# Variants of a minibinder against a phenylalanine--tRNA ligase B5 domain

The target is the B5 domain of the phenylalanine--tRNA ligase beta subunit from Bdellovibrio bacteriovorus.

Target sequence: VKKAPVDITIKTVSDRLGYEAEEHKFVDFMKRLGCEINKKGETFTVLPPTFRFDIEQDMDLVEEYARLNGYEHIPE

Starting binder sequence: MSEKERAIRRILRALRRAMKGNRAFMNEAKRALASGRRLTESDAPRILKKYKIKDSRARFALKLVFRVANDQ

Predicted structure:
């Protein structure tokens, strides 16, 4: 059974991180996590794999971006 | 200082900046991190709800720091 899709924009990712997220990294990271990802306008629709119970909201995607990109990029 | 400890300090600084002036919230967050207890997926949502935190940076930073604190 597939999970519900999660919508997010790169602007939202950047705003929450506190630094500019890169779209190509975001797409690459989501694919590496096993997500299906599609862009419609400025919004990404991300479908996480069913085994990732911890990915339910857009904030969870931002956490994964921070983790995969490296925590050292978070501004002090 | 370990990579984990460095990450926690960076995230806490971000949280402190986002929540400047909300000392009760910051004290509770620090207390949870200092407790030695295993932090669960419910701990950050509980604290965010208790203090009615709406700021998206703060909500993200608290969830993230608790997650990092739980990493091996």
């Amino acid at each position: 059974v597939k999970k519900a899709p999660v919508d997010i924009t790169i602007k939202t990712v950047s705003d929450r991180l506190g630094y500019e997220a890169e779209e190509h990294k975001f797409v690459d990271f989501m694919k590496r996590l096993g997500c299906e990802i599609n862009k419609k306008g400025e919004t990404f629709t991300v479908l996480p794999p069913t085994f990732r119970f911890d990915i339910e909201q857009d904030m969870d995607l931002v956490e994964e971006y921070a983790r995969l990109n490296g925590y050292e990029h978070i501004p002090e | 200082m370990s990579e984990k400890e460095r990450a926690i300090r960076r995230i806490l600084r971000a949280l402190r900046r986002a929540m400047k002036g909300n000392r009760a919230f910051m004290n509770e967050a620090k207390r949870a991190l200092a407790s030695g207890r295993r932090l669960t997926e419910s701990d950050a949502p509980r604290i965010l709800k208790k203090y009615k935190i709406k700021d998206s940076r703060a909500r993200f930073a608290l969830k993230l720091v608790f997650r990092v604190a739980n990493d091996q």

All structures and binding outcomes here are computer predictions, based on how a model scores the interface, and none is measured.

1. Phe60Tyr, in helix 4 of the binder, is far inferior to the starting design by the score. Phe60 rests against the target's Arg16, Leu17, Met59, Val62 and Glu63, whereas the tyrosine variant cannot be placed reliably on the target. The added hydroxyl may lack room or a hydrogen-bond partner in this largely nonpolar pocket. Phe60 stays.

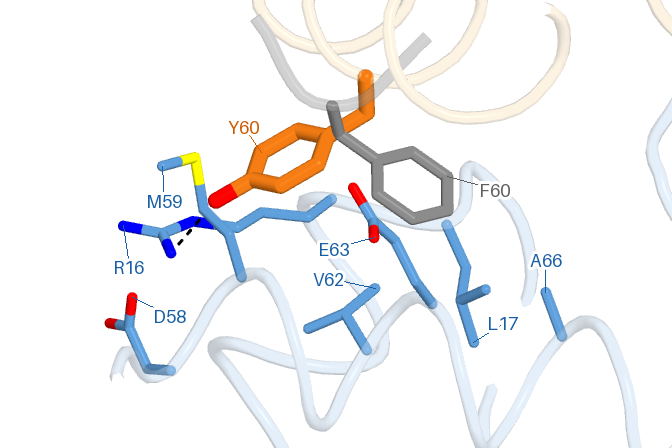
Phe60Tyr is shown with the old side chain in gray, the new one in orange and target residues, including Leu17, Met59 and Val62, in blue. These views use one predicted model apiece and draw its polar contacts as dashes; some don't hold up in repeat predictions, and the text doesn't count them.

2. Ala14Tyr, in helix 1, has a large positive predicted effect. Alanine only grazes target Pro75, while tyrosine hydrogen-bonds to the backbone of target Arg16 and Gly18 and lies against Gly18 and Ile74. The ring appears to fill unused space and bring its hydroxyl to polar backbone atoms, outweighing the loss of binder Arg57's contact with Gly18. This variant becomes the best design so far.

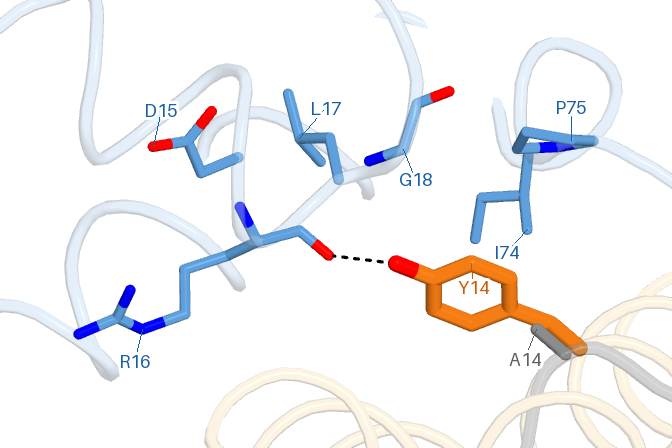
Ala14Tyr is shown beside target Arg16, Gly18, Ile74 and Pro75.

3. Arg17Glu, in helix 1, is expected to hurt greatly. Arg17 hydrogen-bonds to the backbone of target Pro75 and Glu76 and leans on Glu76, but glutamate keeps no lasting contact. A carboxylate cannot donate hydrogen bonds and is probably repelled by this acidic end of the target. Binder Arg13 gains a contact with Glu76, evidently too little to compensate, and the change is dropped.

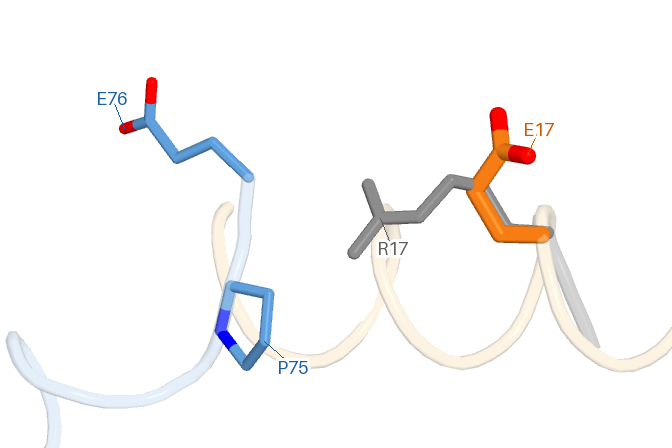
Arg17Glu is shown with target Pro75 and Glu76.

4. With Arg10Asn, also in helix 1, the design is far inferior by the score. Arg10 lies along target Glu72, Ile74 and Glu76, hydrogen-bonding to the backbone of the first two and forming a salt bridge with the last. The variant has no dependable modelled placement. Asparagine, short and neutral, presumably can neither span this loop nor pair with its charge, so Arg10 is retained.

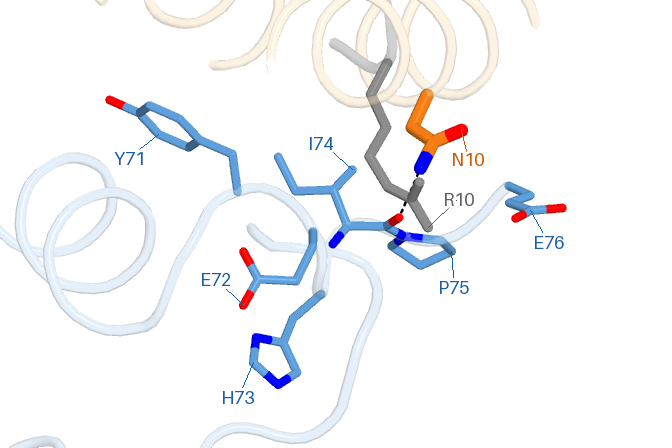
Arg10Asn is shown along the target stretch from Tyr71 to Glu76.

5. Arg13Lys in helix 1 and Phe60Glu in helix 4 together have a strongly negative predicted effect. Beforehand, Arg13 only brushes target Glu76, while Phe60 fills the pocket around target Leu17, Met59 and Val62; afterwards the model finds no convincing bound arrangement. Burying a charge near target Glu63 is the likelier cause, although this variant does not separate the changes. Neither is kept.

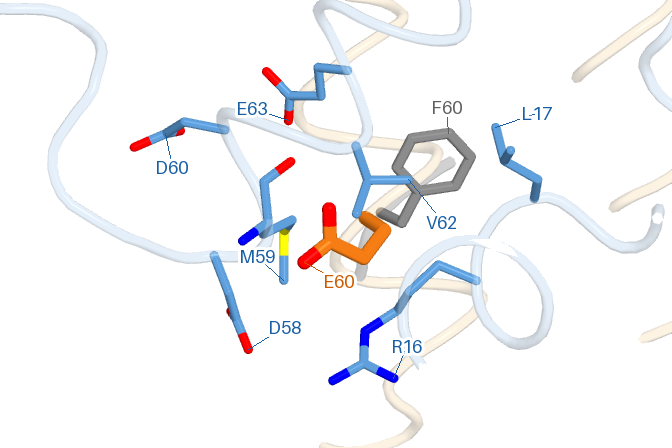
Phe60Glu is shown with the variant laid onto the earlier design's pose, among target Arg16, Leu17, Met59, Val62 and Glu63.

6. Ser56Glu in helix 4, combined with Asp71Glu in the binder's final loop, is expected to help. Ser56 already touches target Arg16, and glutamate adds a salt bridge to it. Asp71 hardly reaches target Tyr71, whereas the longer Glu71 hydrogen-bonds to it. Either gain or both could be responsible, even though binder Arg67 now sits near the like charge of target Arg52. Both changes enter the best design so far.

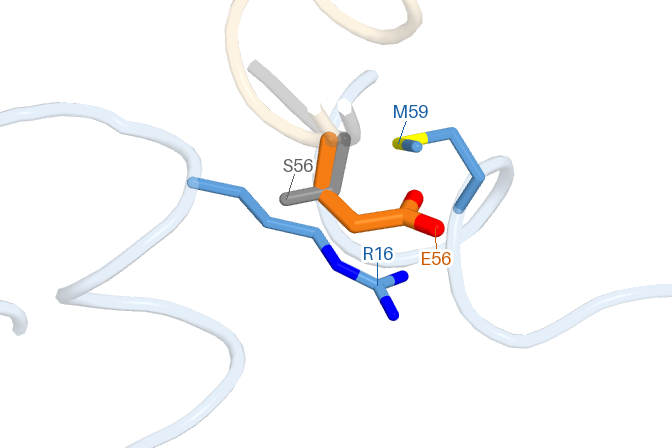
Ser56Glu is shown next to target Arg16 and Met59.

7. Phe60Leu is inferior by the score to the best design so far. Leucine preserves the contacts with target Arg16, Leu17, Met59, Val62 and Glu63, but misses Ala66, which the phenyl ring reaches in this design. Nonpolar character alone seems insufficient, with the smaller, branched side chain filling the pocket less completely. The change is set aside.

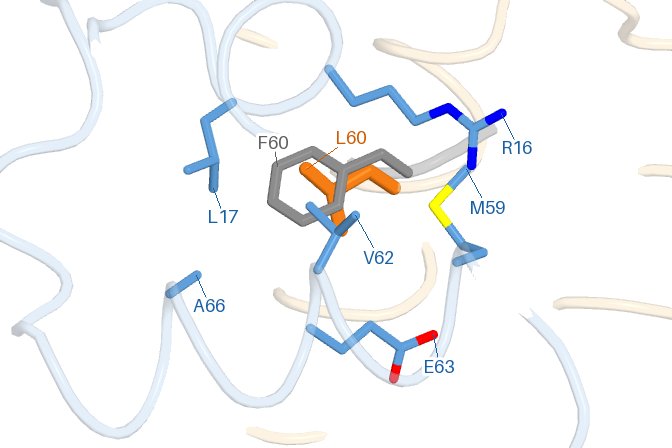
Phe60Leu is shown among target Leu17, Met59, Val62, Glu63 and Ala66.

8. For Phe60Met, the predicted effect is large and negative. Of the ring's partners, methionine holds only target Met59. Binder Tyr14 also loses its backbone hydrogen bonds to target Arg16 and Gly18 and its contact with Leu17, while binder Ile11 picks up target Tyr71. This suggests that the rigid ring helps seat helix 1 as well as helix 4, in a way a flexible chain does not. Phe60 remains.

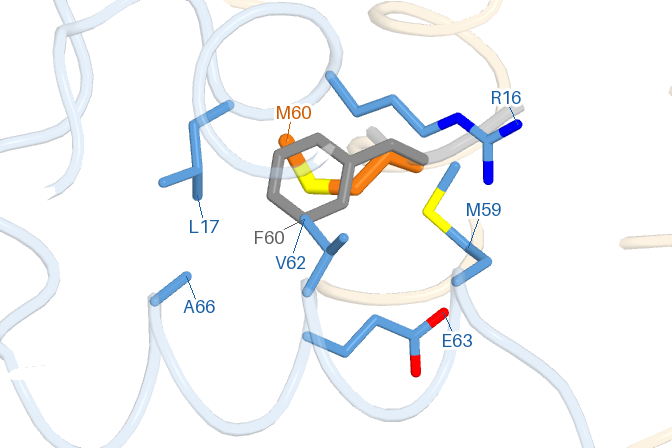
Phe60Met is shown with target Arg16, Leu17, Met59, Val62 and Ala66.

9. Arg67Leu, in the binder's helix 4, is expected to hurt. The arginine forms salt bridges with target Asp54, Glu63 and Glu64, despite lying near target Arg52. Leucine merely rests on Glu63, and binder Tyr14 loses touch with target Leu17. Pairing with the acidic cluster is apparently worth more than relief from the nearby positive charge, so the arginine stays.

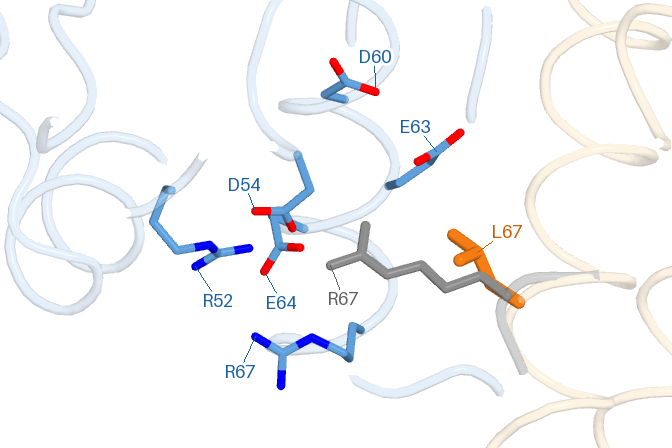
Binder Arg67Leu is shown facing target Arg52, Asp54, Glu63 and Glu64.

10. Glu56Phe comes out far inferior by the score. Glutamate lies against target Arg16 and pairs with its charge, while phenylalanine only skims Arg16 and Met59. The bulky ring seems to give up the salt bridge without finding a nonpolar surface to settle on. Glu56 is kept.

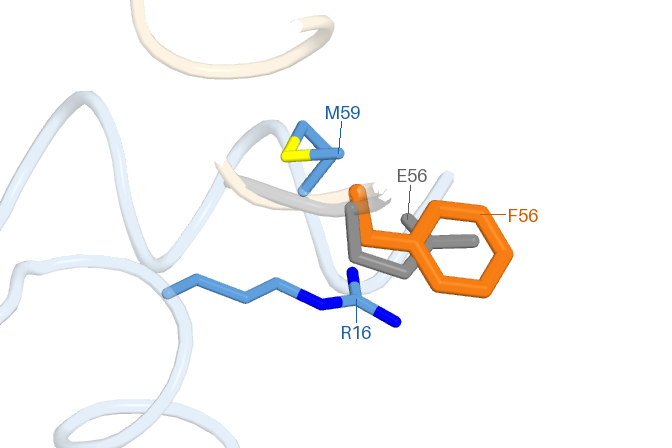
Glu56Phe is shown near target Arg16 and Met59.

11. Tyr14Ala, a return to the starting residue, is expected to hurt a great deal. The hydrogen bonds to the backbone of target Arg16 and Gly18 disappear, as does the packing against Leu17 and Gly18, leaving only faint contact with Ile74 and Pro75. As variant 2 suggests, a methyl group is probably too small to bridge these two stretches of the target. Tyr14 stays.

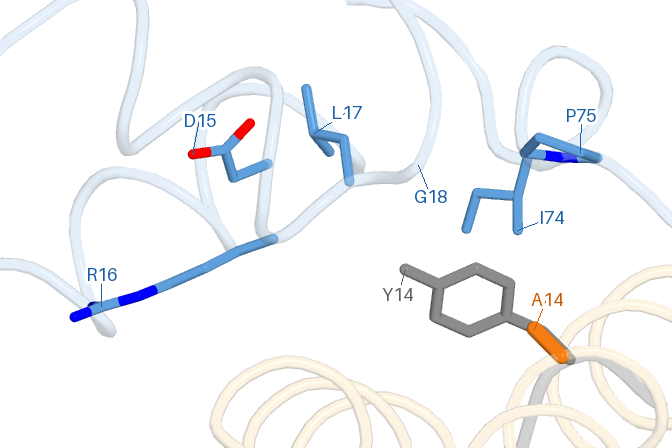
Tyr14Ala is shown with target Arg16, Leu17, Gly18, Ile74 and Pro75.

12. Arg17Glu, now made in the design carrying Glu56 and Glu71, has a negative predicted effect. Once more, arginine's hydrogen bonds to the backbone of target Pro75 and Glu76 are lost, and glutamate finds no stable partner. The penalty is milder than in variant 3, a difference the contacts do not explain. Arg17 is retained.

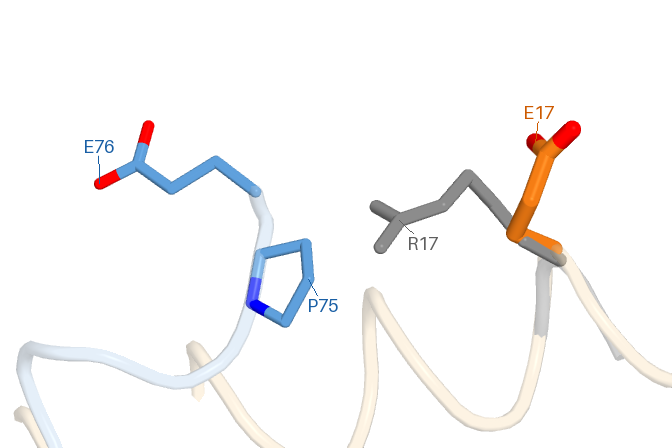
Arg17Glu is shown beside target Pro75 and Glu76.

13. Lys63His, in helix 4, leaves the score essentially unchanged. Both side chains lie against target Met59 and Glu63, and histidine adds a hydrogen bond to Glu63. Meanwhile binder Arg57 loses contact with target Arg16, and binder Phe60 with target Met59. The gain and losses may cancel, and the best design so far keeps Lys63.

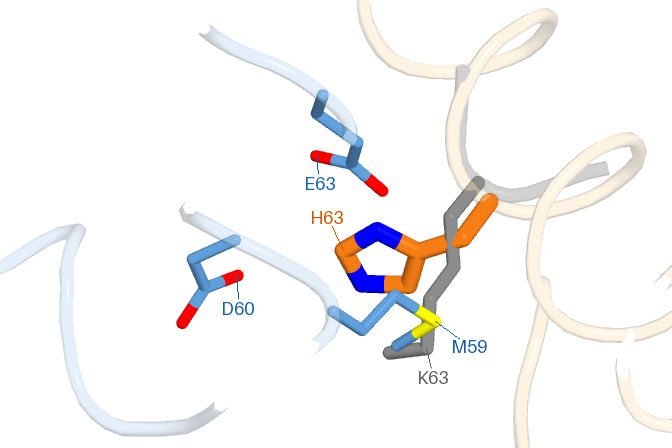
Lys63His is shown with target Met59, Asp60 and Glu63.

14. Lys63Arg is superior by the score. Arginine keeps the packing against target Met59 and Glu63 and forms salt bridges with Asp60 and Glu63, which lysine makes in the starting design but not in the best design so far. Its broad guanidinium group may hold both carboxylates more steadily. Binder Arg59 may contribute too, as it now hydrogen-bonds to target Gln57 and touches Met59, though it also approaches the positive target Arg16. The change is carried forward.

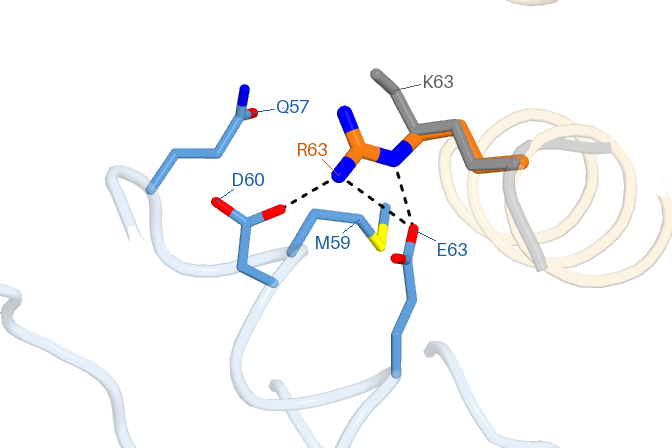
Lys63Arg is shown with target Gln57, Met59, Asp60 and Glu63.

15. The predicted effect of Val68Ile, late in helix 4, is about neutral. Valine and isoleucine both sit against target Tyr71, so the extra carbon finds no new partner. Elsewhere, binder Phe60 gains contact with target Ile74 while binder Glu71 loses its hydrogen bond to target Tyr71, possibly an even trade. Val68 stays.

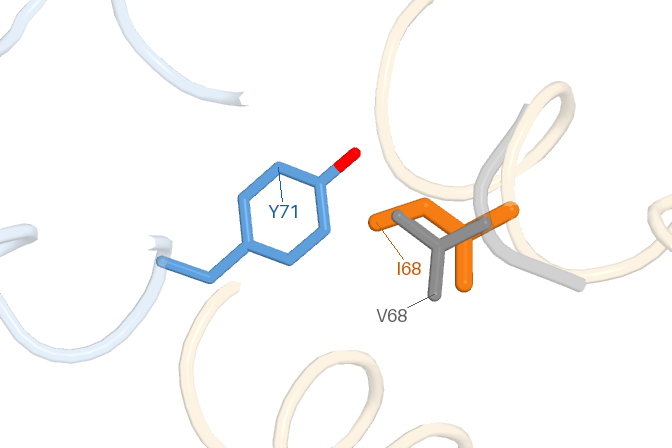
Val68Ile is shown against target Tyr71.

16. Glu56Ser and Arg67Lys, both in helix 4, are together expected to hurt. Serine loses the salt bridge to target Arg16 and scarcely reaches it. Lysine avoids the like charges of target Arg52 and Arg67, but pairs only with target Glu63, where arginine also engages Glu64. Binder Arg59 withdraws from target Gln57, Met59 and Arg16 as well. Weaker charge pairing is a plausible cause, though the blame cannot be divided, and neither change is kept.

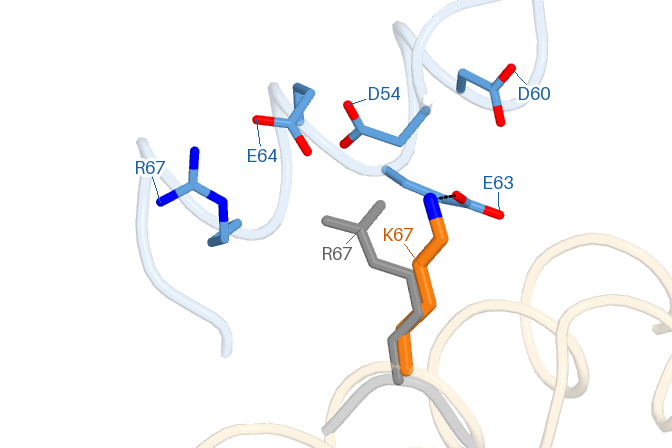
Binder Arg67Lys is shown with target Asp54, Asp60, Glu63, Glu64 and Arg67.

The best design overall is variant 14, which carries Ala14Tyr, Ser56Glu, Lys63Arg and Asp71Glu. It is far superior to the start by the score, and its interface is predicted with confidence.

Final binder sequence: MSEKERAIRRILRYLRRAMKGNRAFMNEAKRALASGRRLTESDAPRILKKYKIKDERARFALRLVFRVANEQ

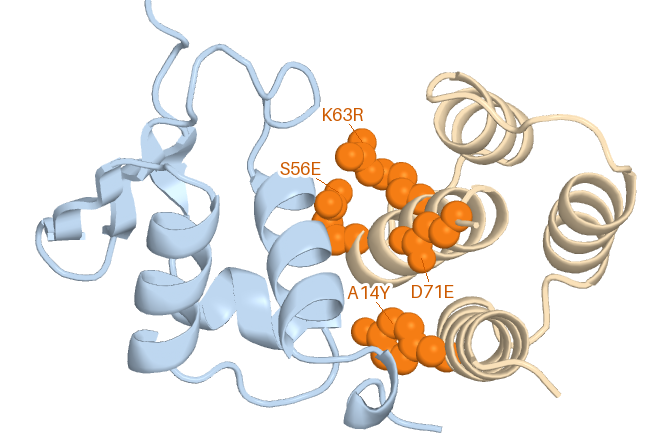
The whole final complex is shown with the target in pale blue, the binder in pale orange and the side chains that differ from the start as orange spheres.

Against this target, the predictions favor two aromatic anchors flanked by long, charged side chains. Binder position 60 does best with phenylalanine, in the pocket lined by target Leu17, Met59, Val62 and Ala66. Position 14 favors tyrosine, which joins nonpolar packing to hydrogen bonds with the target backbone. Arginines at binder positions 10 and 17 hold the backbone of the target's acidic Glu72 to Glu76 stretch, and those at 63 and 67 meet the carboxylates of target Asp60, Glu63 and Glu64. Glutamate at 56 complements target Arg16. Beside target Tyr71, valine and isoleucine serve about equally at binder position 68, and binder Glu71 offers a hydrogen bond whose separate value is untested.

The predictions argue against making position 60 more polar, smaller or more flexible, and against trimming position 14 to alanine. They also disfavor a short neutral residue at 10, an acid at 17, and nonpolar replacements for the salt-bridging side chains at 56 and 67.